The target is a YgiT-type zinc finger from Cytophagales, and the sequence shown may be only one domain of it.

Target sequence: MNWPNDTLLETHVRYILDMNGQLYVFENVPARVNLTTDEQFFTPATVRRIQQIALSAKPPTQTIQVGLYEWGNAA
Starting antibody, heavy and light variable chains: VH: EVKLVESGEGLVKPGGSLKLSCAASGFTFSNSIMSWVRQTPEKRLDWVAYIKQDGSEKYYADTVKGRFTISRDNARNTLYLQMSSLKSEDTAMYYCTREPPSQTDKVFYVWGTGTTVTVSS VL: DIVMTQSQKFMSTSVGDRVSVTCKASQNINNKLAWYQQKSGQSPKVVIYSASNRLSGVPDRFTGSGSGTDFTLTISNVQSEDLAEYFCHQYYSDPTTFGGGTKLEIK

In silico complex, binder last:
Amino acid sequence: MNWPNDTLLETHVRYILDMNGQLYVFENVPARVNLTTDEQFFTPATVRRIQQIALSAKPPTQTIQVGLYEWGNAA
Amino acid sequence: EVKLVESGEGLVKPGGSLKLSCAASGFTFSNSIMSWVRQTPEKRLDWVAYIKQDGSEKYYADTVKGRFTISRDNARNTLYLQMSSLKSEDTAMYYCTREPPSQTDKVFYVWGTGTTVTVSS
Amino acid sequence: DIVMTQSQKFMSTSVGDRVSVTCKASQNINNKLAWYQQKSGQSPKVVIYSASNRLSGVPDRFTGSGSGTDFTLTISNVQSEDLAEYFCHQYYSDPTTFGGGTKLEIK
């Protein structure tokens, strides 16, 4: 019915980078996605570009709010 | 194994209602954009609706807008299509489909087995 | 809406032949085109996306080509299991639309 297990689809995904205590969110990053497992694979060139952008002085397109949760809170 | 299985087939009169379900397994359902695509008896494929991962955004083809409602239950790994005010033109095999995470890559890369809706007087 | 036209509704071929299925978009869609194969009694399945990208597991005798408005799915060394209907699909702009299909018959 569908193609065999572990078929990879070239697409775009959201990538989140935690670098030097700062979170960066990248939209529409090129990736290969395993259709069975949802594992995402990025080329070394893609990862290098992400890091270059994060280290640059370029302002972000926009900012978003994220929830911060402490693991281990007794409540 | 990644699977999508539709249910809710029916024969209804014009003006009637029907609810379709799609059971998903073998992947993390809440991470996927999901669509309904239908195939008419003439074999024409028509996109019907899609819903984003958390259910917050829903989009419909003009031909079904106001009559169909797409929804999802991420806890039960189920996609729904509530159809009302059914017309003979809605007669088709309805497929549940899985899209990539990005809206720029609207490829239907997993299809269910399909369920038949027949609208006839 | 972008109209996708598959001008040949039926095509006949023989095992071992090379066949090309064409698809024309009513406006430029860049490379945002997919090809689906549907065998009798089965759901469609994607074989080509982004005009020329083959999913892993799809035989390499399937190739996609074209950009802009004119697209082709070529099947070389046709096999009996390639008997199916083939649909093109644009995802450049909403609403996403499909061609009318081309049924490939094997003699």

Structures and outcomes alike are computed, not measured: each verdict on binding rests on a predicted score for the interface, so whether any design really binds is unknown.

What happens when heavy-chain Pro101, in the CDR-H3 loop, becomes valine (P101V, counting residues sequentially along each chain)?

The design is a better predicted binder than the start, and it becomes the baseline. The starting antibody has no placement reliable enough to read contacts from, so the old role of Pro101 is unknown. In the new model, Val101 packs against the target's Asp38. Both side chains are small and nonpolar, so polarity does not separate them, and the contacts leave the reason open.

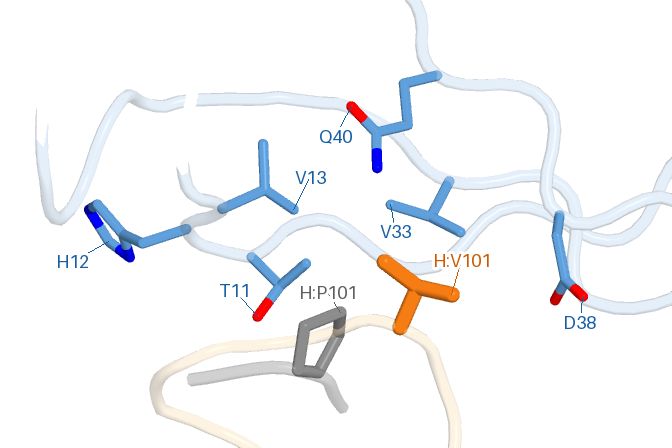
Close-up of heavy-chain P101V with target residues Thr11, His12, Val13, Val33, Asp38 and Gln40; the old side chain is gray, the new one orange and the target blue. Each close-up shows one of several predicted models, with close polar atoms joined by dashes; the text counts only contacts that most of the models share.

With Val101 in the baseline, what does heavy-chain V101P do when joined by light-chain N53R, a replacement in CDR-L2?

By the score, this pair is inferior, and the baseline stays. Val101 packs on the target's Asp38, while Asn53 has no lasting contact with the target. The new model is too uncertain to show what Pro101 or Arg53 does. The loss agrees with the previous comparison, where valine alone outranks proline, but any share due to Arg53 cannot be separated.

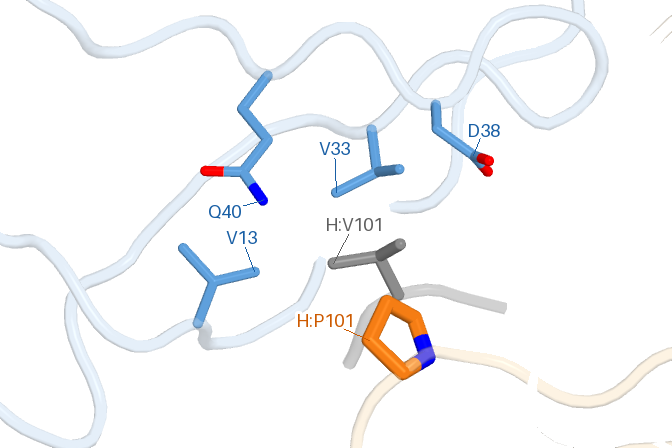
Close-up of heavy-chain V101P, laid onto the earlier design's pose, with target residues Val13, Val33, Asp38 and Gln40.

Further along CDR-H3, can two neighbors both become lysine, as in heavy-chain T104K/D105K?

The design is predicted to bind far worse, so neither lysine is kept. In the baseline, Thr104 hydrogen-bonds to the target's Thr11 and His12 and packs on His12; Asp105 hydrogen-bonds to Thr11 and packs on it. With the lysines, no contacts can be read with confidence. A likely reason is that two long, positively charged side chains are a poor substitute for a small polar one and an acidic one.

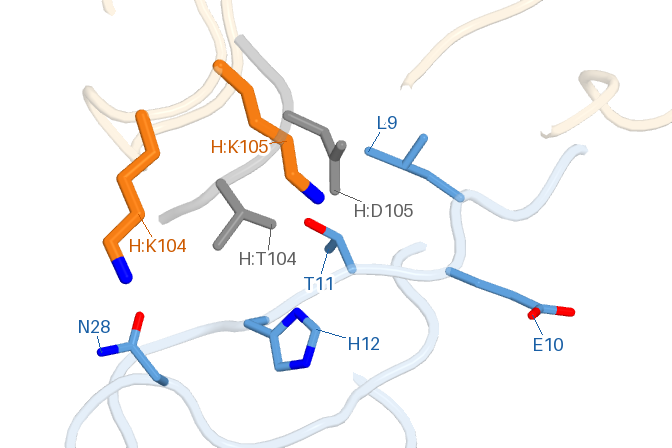
Close-up of heavy-chain T104K/D105K, laid onto the earlier design's pose, with target residues Leu9, Glu10, Thr11, His12 and Asn28.

How does the baseline respond to heavy-chain G26K in CDR-H1 together with light-chain L55F in CDR-L2?

This design is superior by the score, and both replacements carry forward. Position 26 only grazes the target's Thr36, before and after. Leu55 packs on the target's Trp3, Thr7 and Leu35; Phe55 packs on Leu9 and Leu35. Elsewhere, heavy-chain Asn31 gains a hydrogen bond to Asp38, while the backbone of heavy-chain Tyr109 loses one to Trp3. The larger aromatic ring may suit the target's nonpolar leucines, but the pair is not separated.

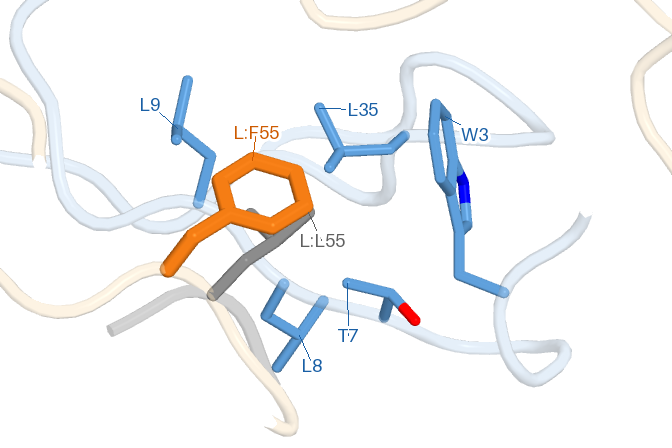
Close-up of light-chain L55F with target residues Trp3, Thr7, Leu8, Leu9 and Leu35.

Starting from that baseline, with Lys26 and Phe55 in place, what follows from heavy-chain Y109K in CDR-H3 plus light-chain F55L?

The model rates this design much less likely to bind, and the baseline is unchanged. Tyr109 packs on the target's Trp3 and Leu35, and its side chain hydrogen-bonds to the backbone of Leu35. Phe55 packs on Leu9 and Leu35. Neither newcomer has a contact that can be trusted. Lysine lacks the aromatic ring of tyrosine and brings a charge to a largely nonpolar patch, which may explain part of the drop; the share of F55L is unknown.

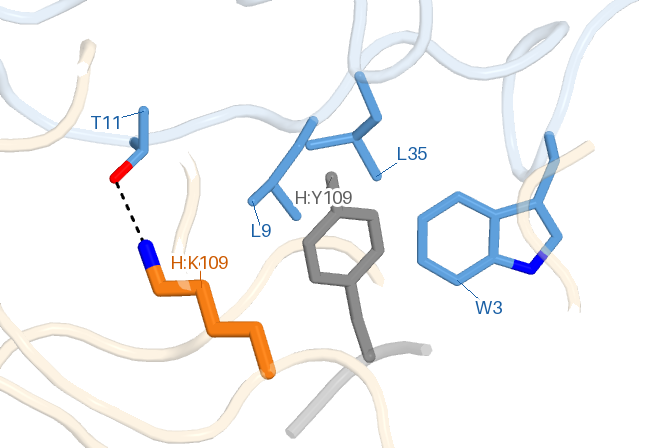
Close-up of heavy-chain Y109K with target residues Trp3, Leu9, Thr11 and Leu35.

Could tyrosine stand in for an arginine in CDR-H3, in heavy-chain R98Y with light-chain F55L?

This combination is expected to hurt binding badly, and it is set aside. Arg98 forms a salt bridge with the target's Asp38, and its side chain hydrogen-bonds to the backbone of Leu35; Phe55 packs on Leu9 and Leu35. No dependable contacts replace them. Tyrosine can form hydrogen bonds but has no positive charge to pair with Asp38, a plausible cause, though F55L changes at the same time.

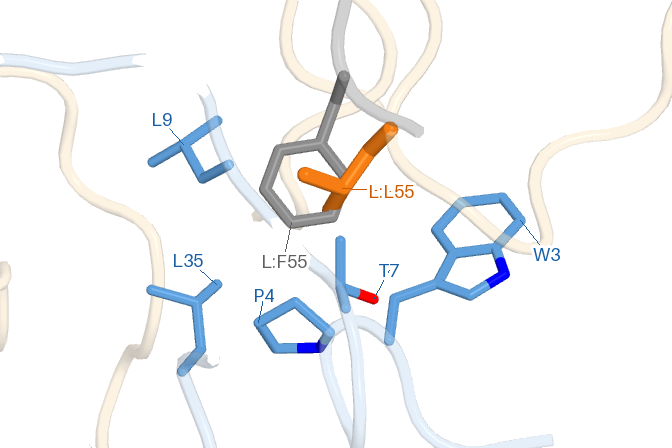
Close-up of light-chain F55L with target residues Trp3, Pro4, Thr7, Leu9 and Leu35.

What if the replacements are milder, as in heavy-chain D105S in CDR-H3 with light-chain Y49H in the framework?

The result is a far poorer predicted binder, and the baseline holds. Asp105 hydrogen-bonds to the target's Thr11. Tyr49 packs on Leu9, and its side chain hydrogen-bonds to the backbone of Glu10. The model places neither Ser105 nor His49 reliably. Both are still polar, so polarity alone seems insufficient; the lost acidic charge and the smaller ring may matter, in proportions this pair cannot show.

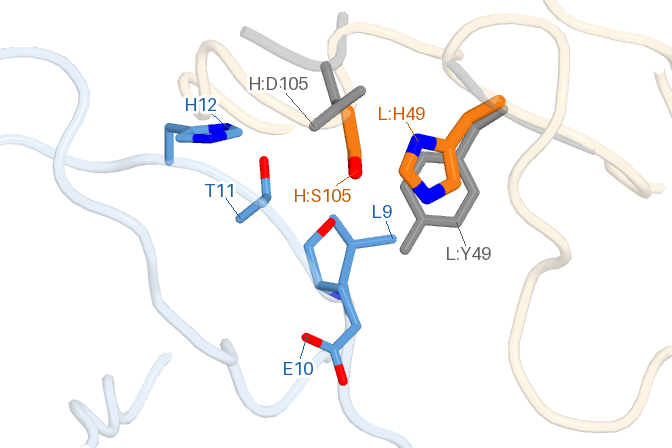
Close-up of light-chain Y49H and heavy-chain D105S, laid onto the earlier design's pose, with target residues Leu9, Glu10, Thr11 and His12.

Would a larger aromatic side chain work at the middle of CDR-H3, in heavy-chain Q103Y/D105P?

By the score, the design is greatly inferior, and the baseline remains. Gln103 is richly connected: its backbone hydrogen-bonds with the backbone of the target's His12, its side chain hydrogen-bonds to Glu27 and to the backbones of Arg14 and Asn28, and it packs on Val13, Arg14 and Glu27. Asp105 hydrogen-bonds to Thr11. The new side chains have no trustworthy contacts. Tyrosine is bulkier and lacks glutamine's amide, while proline's side chain cannot hydrogen-bond, so either could contribute.

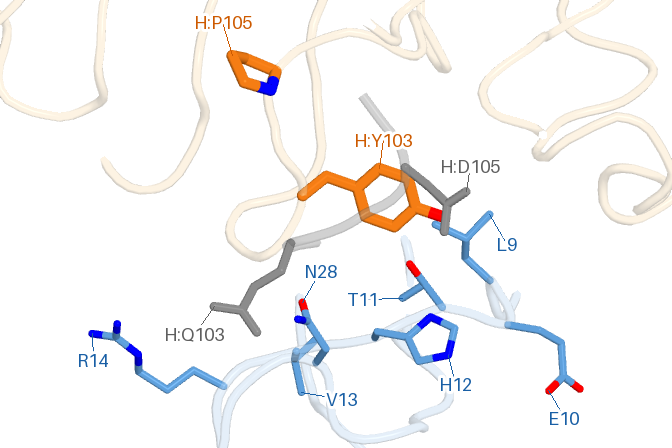
Close-up of heavy-chain Q103Y/D105P, laid onto the earlier design's pose, with target residues Leu9, Glu10, Thr11, His12, Val13, Arg14 and Asn28.

How does the light chain fare when two aromatic residues become charged, in Y49R/F55E?

The design is predicted to bind far worse, and both aromatics stay. Tyr49 packs on the target's Leu9 and hydrogen-bonds through its side chain to the backbone of Glu10; Phe55 packs on Leu9 and Leu35. Once they are replaced, no confident contacts remain to read. Charged side chains are probably poor company for these leucines, though the pair does not show which replacement costs more.

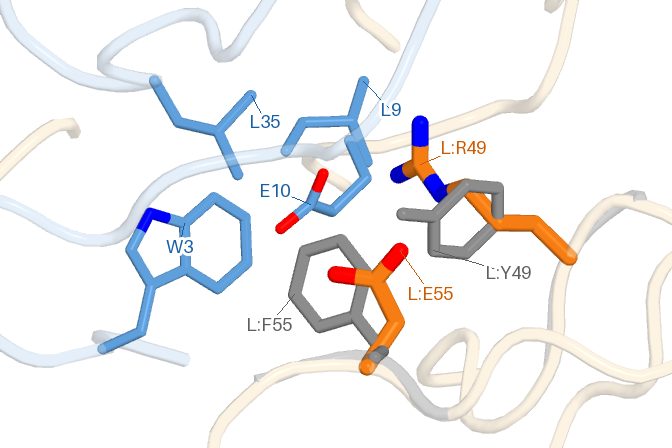
Close-up of light-chain Y49R/F55E, laid onto the earlier design's pose, with target residues Trp3, Leu9, Glu10 and Leu35.

Back in CDR-H3, what is the effect of heavy-chain P100R/S102G, which enlarges one side chain and removes another?

It is expected to hurt binding severely, and the baseline does not move. Pro100 packs on the target's Leu9; Ser102 both hydrogen-bonds to Thr11 and packs on it. The replacements yield no contacts that can be relied on. Arginine puts a charge where a nonpolar residue meets leucine, and glycine has no side chain with which to reach Thr11. Either loss could matter.

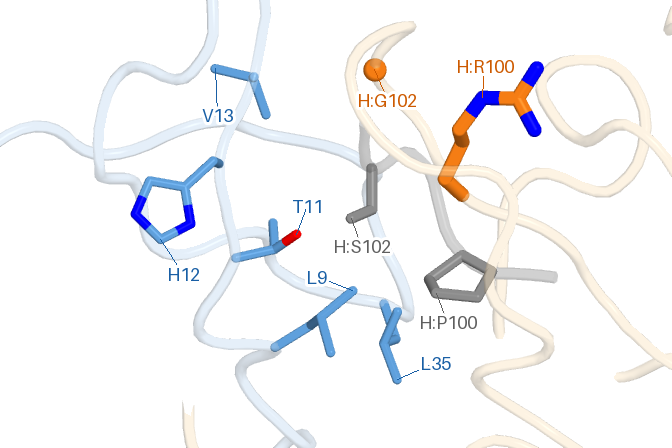
Close-up of heavy-chain S102G/P100R with target residues Leu9, Thr11, His12, Val13 and Leu35.

Since Val101 lies against an acidic target residue, what does a positive charge do there, in heavy-chain V101K with light-chain F55L?

The model makes this design far less likely to bind, and Val101 and Phe55 are retained. Val101 packs on the target's Asp38, and Phe55 on Leu9 and Leu35. Lysine has a charge opposite to that of Asp38, yet no confident contact appears. Opposite charge evidently does not rescue this combination, perhaps because Arg98 already pairs with Asp38; F55L also clouds the reading.

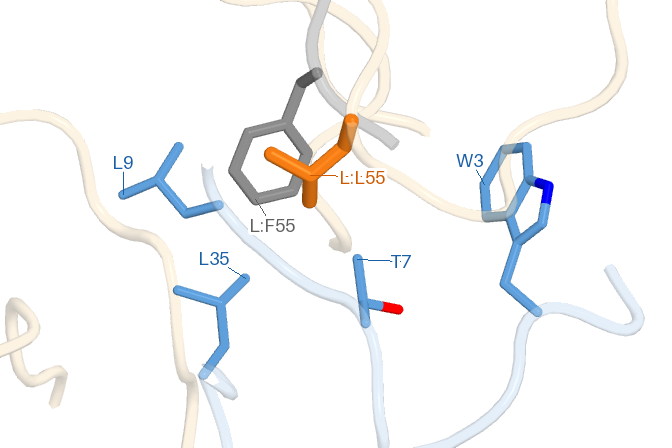
Close-up of light-chain F55L with target residues Trp3, Thr7, Leu9 and Leu35.

How much can one extra carbon matter, in heavy-chain V110I at the end of CDR-H3, again with light-chain F55L?

This design is a much poorer predicted binder, and the baseline survives. Val110 packs on the target's Trp3, and Phe55 on Leu9 and Leu35; after the change, neither position can be read reliably. Isoleucine is as nonpolar as valine and only slightly larger, so the contacts do not explain so large a fall, nor do they divide it between the two replacements.

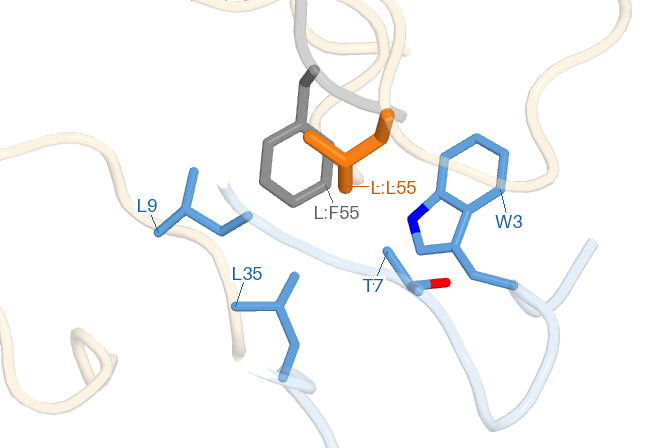
Close-up of light-chain F55L with target residues Trp3, Thr7, Leu9 and Leu35.

What becomes of the contacts with Asp38 when CDR-H1 and CDR-H3 both change, in heavy-chain N31D/R98Y?

The design is far inferior by the score, and neither replacement is adopted. Asn31 hydrogen-bonds to the target's Asp38, while Arg98 forms a salt bridge with it and hydrogen-bonds through its side chain to the backbone of Leu35. No solid contacts are modelled afterward. One replacement adds a negative charge near Asp38 and the other removes a positive one, so repulsion is a reasonable inference.

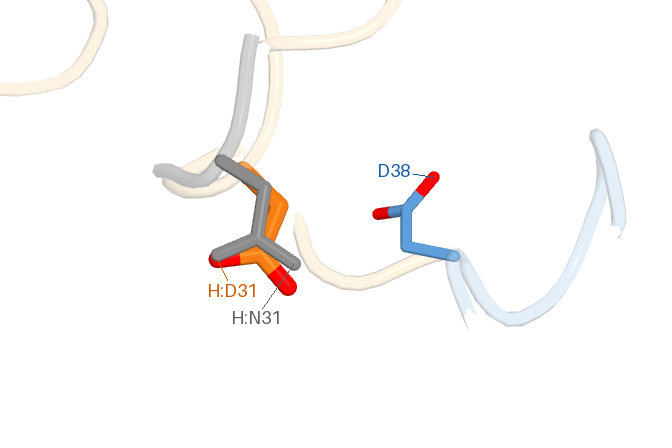
Close-up of heavy-chain N31D, laid onto the earlier design's pose, with target residue Asp38.

Can a larger aromatic in CDR-H1 offset the loss of a side chain in CDR-H3, in heavy-chain F27W/R98G?

The pair is predicted to bind far worse, leaving the baseline as it was. Phe27 makes only slight contact with the target's Thr36, whereas Arg98 has its salt bridge with Asp38 and its side-chain hydrogen bond to the backbone of Leu35. The new model supports no firm contacts. Glycine has neither charge nor side chain to replace arginine's, which is the likelier source of the drop, though Trp27 is not tested alone.

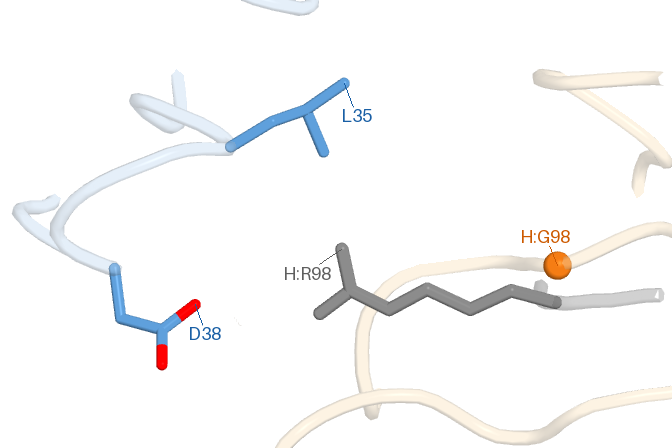
Close-up of heavy-chain R98G with target residues Leu35 and Asp38.

Do purely nonpolar side chains serve at two CDR-H3 positions, in heavy-chain R98I/Y109I?

They are expected to hurt binding greatly, and the baseline is kept. Arg98 contacts Asp38 and the backbone of Leu35 as before; Tyr109 packs on Trp3 and Leu35, and its side chain hydrogen-bonds to the backbone of Leu35. Neither isoleucine has a contact worth trusting. Isoleucine is nonpolar but can supply neither arginine's charge nor tyrosine's hydrogen bond, which may be why greasiness alone falls short.

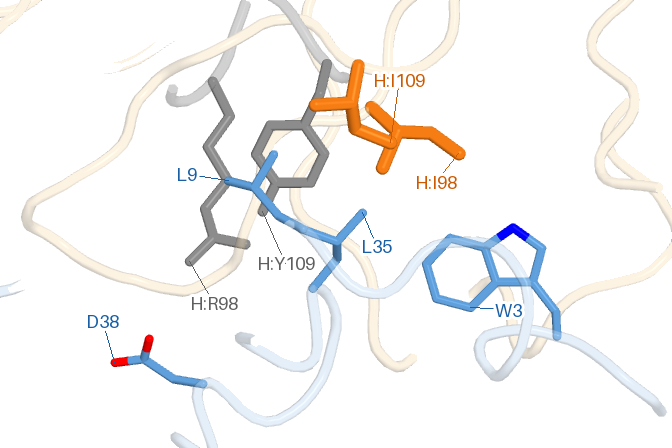
Close-up of heavy-chain Y109I/R98I with target residues Trp3, Leu9, Leu35 and Asp38.

What do two small changes do at quieter positions, heavy-chain V107I in CDR-H3 and light-chain S56G in CDR-L2?

The design is predicted to bind better than the baseline and takes its place. Position 107 has no lasting target contact with either side chain. Ser56 grazes the target's Thr7, and Gly56 lightly touches Trp3, Pro4 and Thr7. Meanwhile, Arg98 loses its hydrogen bond to the backbone of Leu35. These contacts do not explain the gain, and the pair is not separated.

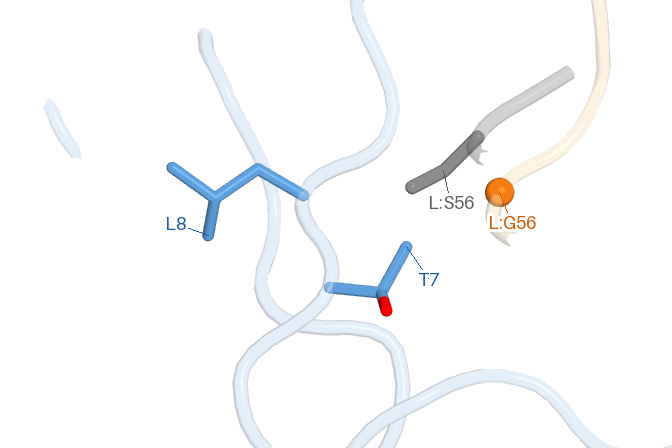
Close-up of light-chain S56G with target residues Thr7 and Leu8.

Which design finishes best? It is this last one, which carries heavy-chain G26K/P101V/V107I and light-chain L55F/S56G. It ranks far better than the start, and its predicted interface is held with moderate confidence.

Best design, heavy and light variable chains: VH: EVKLVESGEGLVKPGGSLKLSCAASKFTFSNSIMSWVRQTPEKRLDWVAYIKQDGSEKYYADTVKGRFTISRDNARNTLYLQMSSLKSEDTAMYYCTREPVSQTDKIFYVWGTGTTVTVSS VL: DIVMTQSQKFMSTSVGDRVSVTCKASQNINNKLAWYQQKSGQSPKVVIYSASNRFGGVPDRFTGSGSGTDFTLTISNVQSEDLAEYFCHQYYSDPTTFGGGTKLEIK

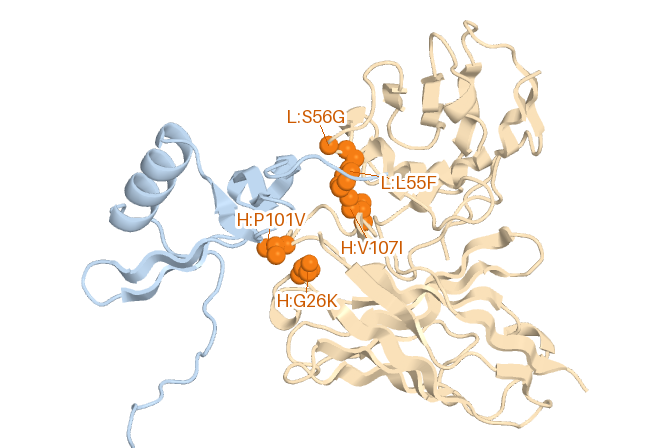
The whole final complex, with the target pale blue, the binder pale orange, and the side chains that differ from the start as orange spheres.

What, then, does this target want from a binder? The predictions favor a CDR-H3 that supplies most of the contacts. Arg98 should keep its positive charge for Asp38: tyrosine, glycine and isoleucine all accompany large losses, though always beside another replacement. Asn31 adds a hydrogen bond to Asp38, and an acidic residue there looks unwise. At 101, valine is favored over proline, while lysine does poorly in company with F55L.

Around Thr11 and His12, the predictions favor small polar Ser102 and Thr104, acidic Asp105, and Gln103 with its amide. Lysine, serine and proline at 105 all come with large losses, again never alone. Near Trp3, Leu9 and Leu35, they favor nonpolar or aromatic side chains: Pro100, Tyr109 and Val110 on the heavy chain, Tyr49 and Phe55 on the light chain. Tyr49 and Tyr109 also hydrogen-bond, so a ring with a polar group seems to suit them. Phe55 is supported only in combination.

What to avoid is charge placed against the nonpolar patch, and loss of the charge or hydrogen-bonding groups that meet Asp38, Thr11 and His12. At the margins, Lys26, Ile107 and Gly56 belong to improved designs, but their contacts do not say why.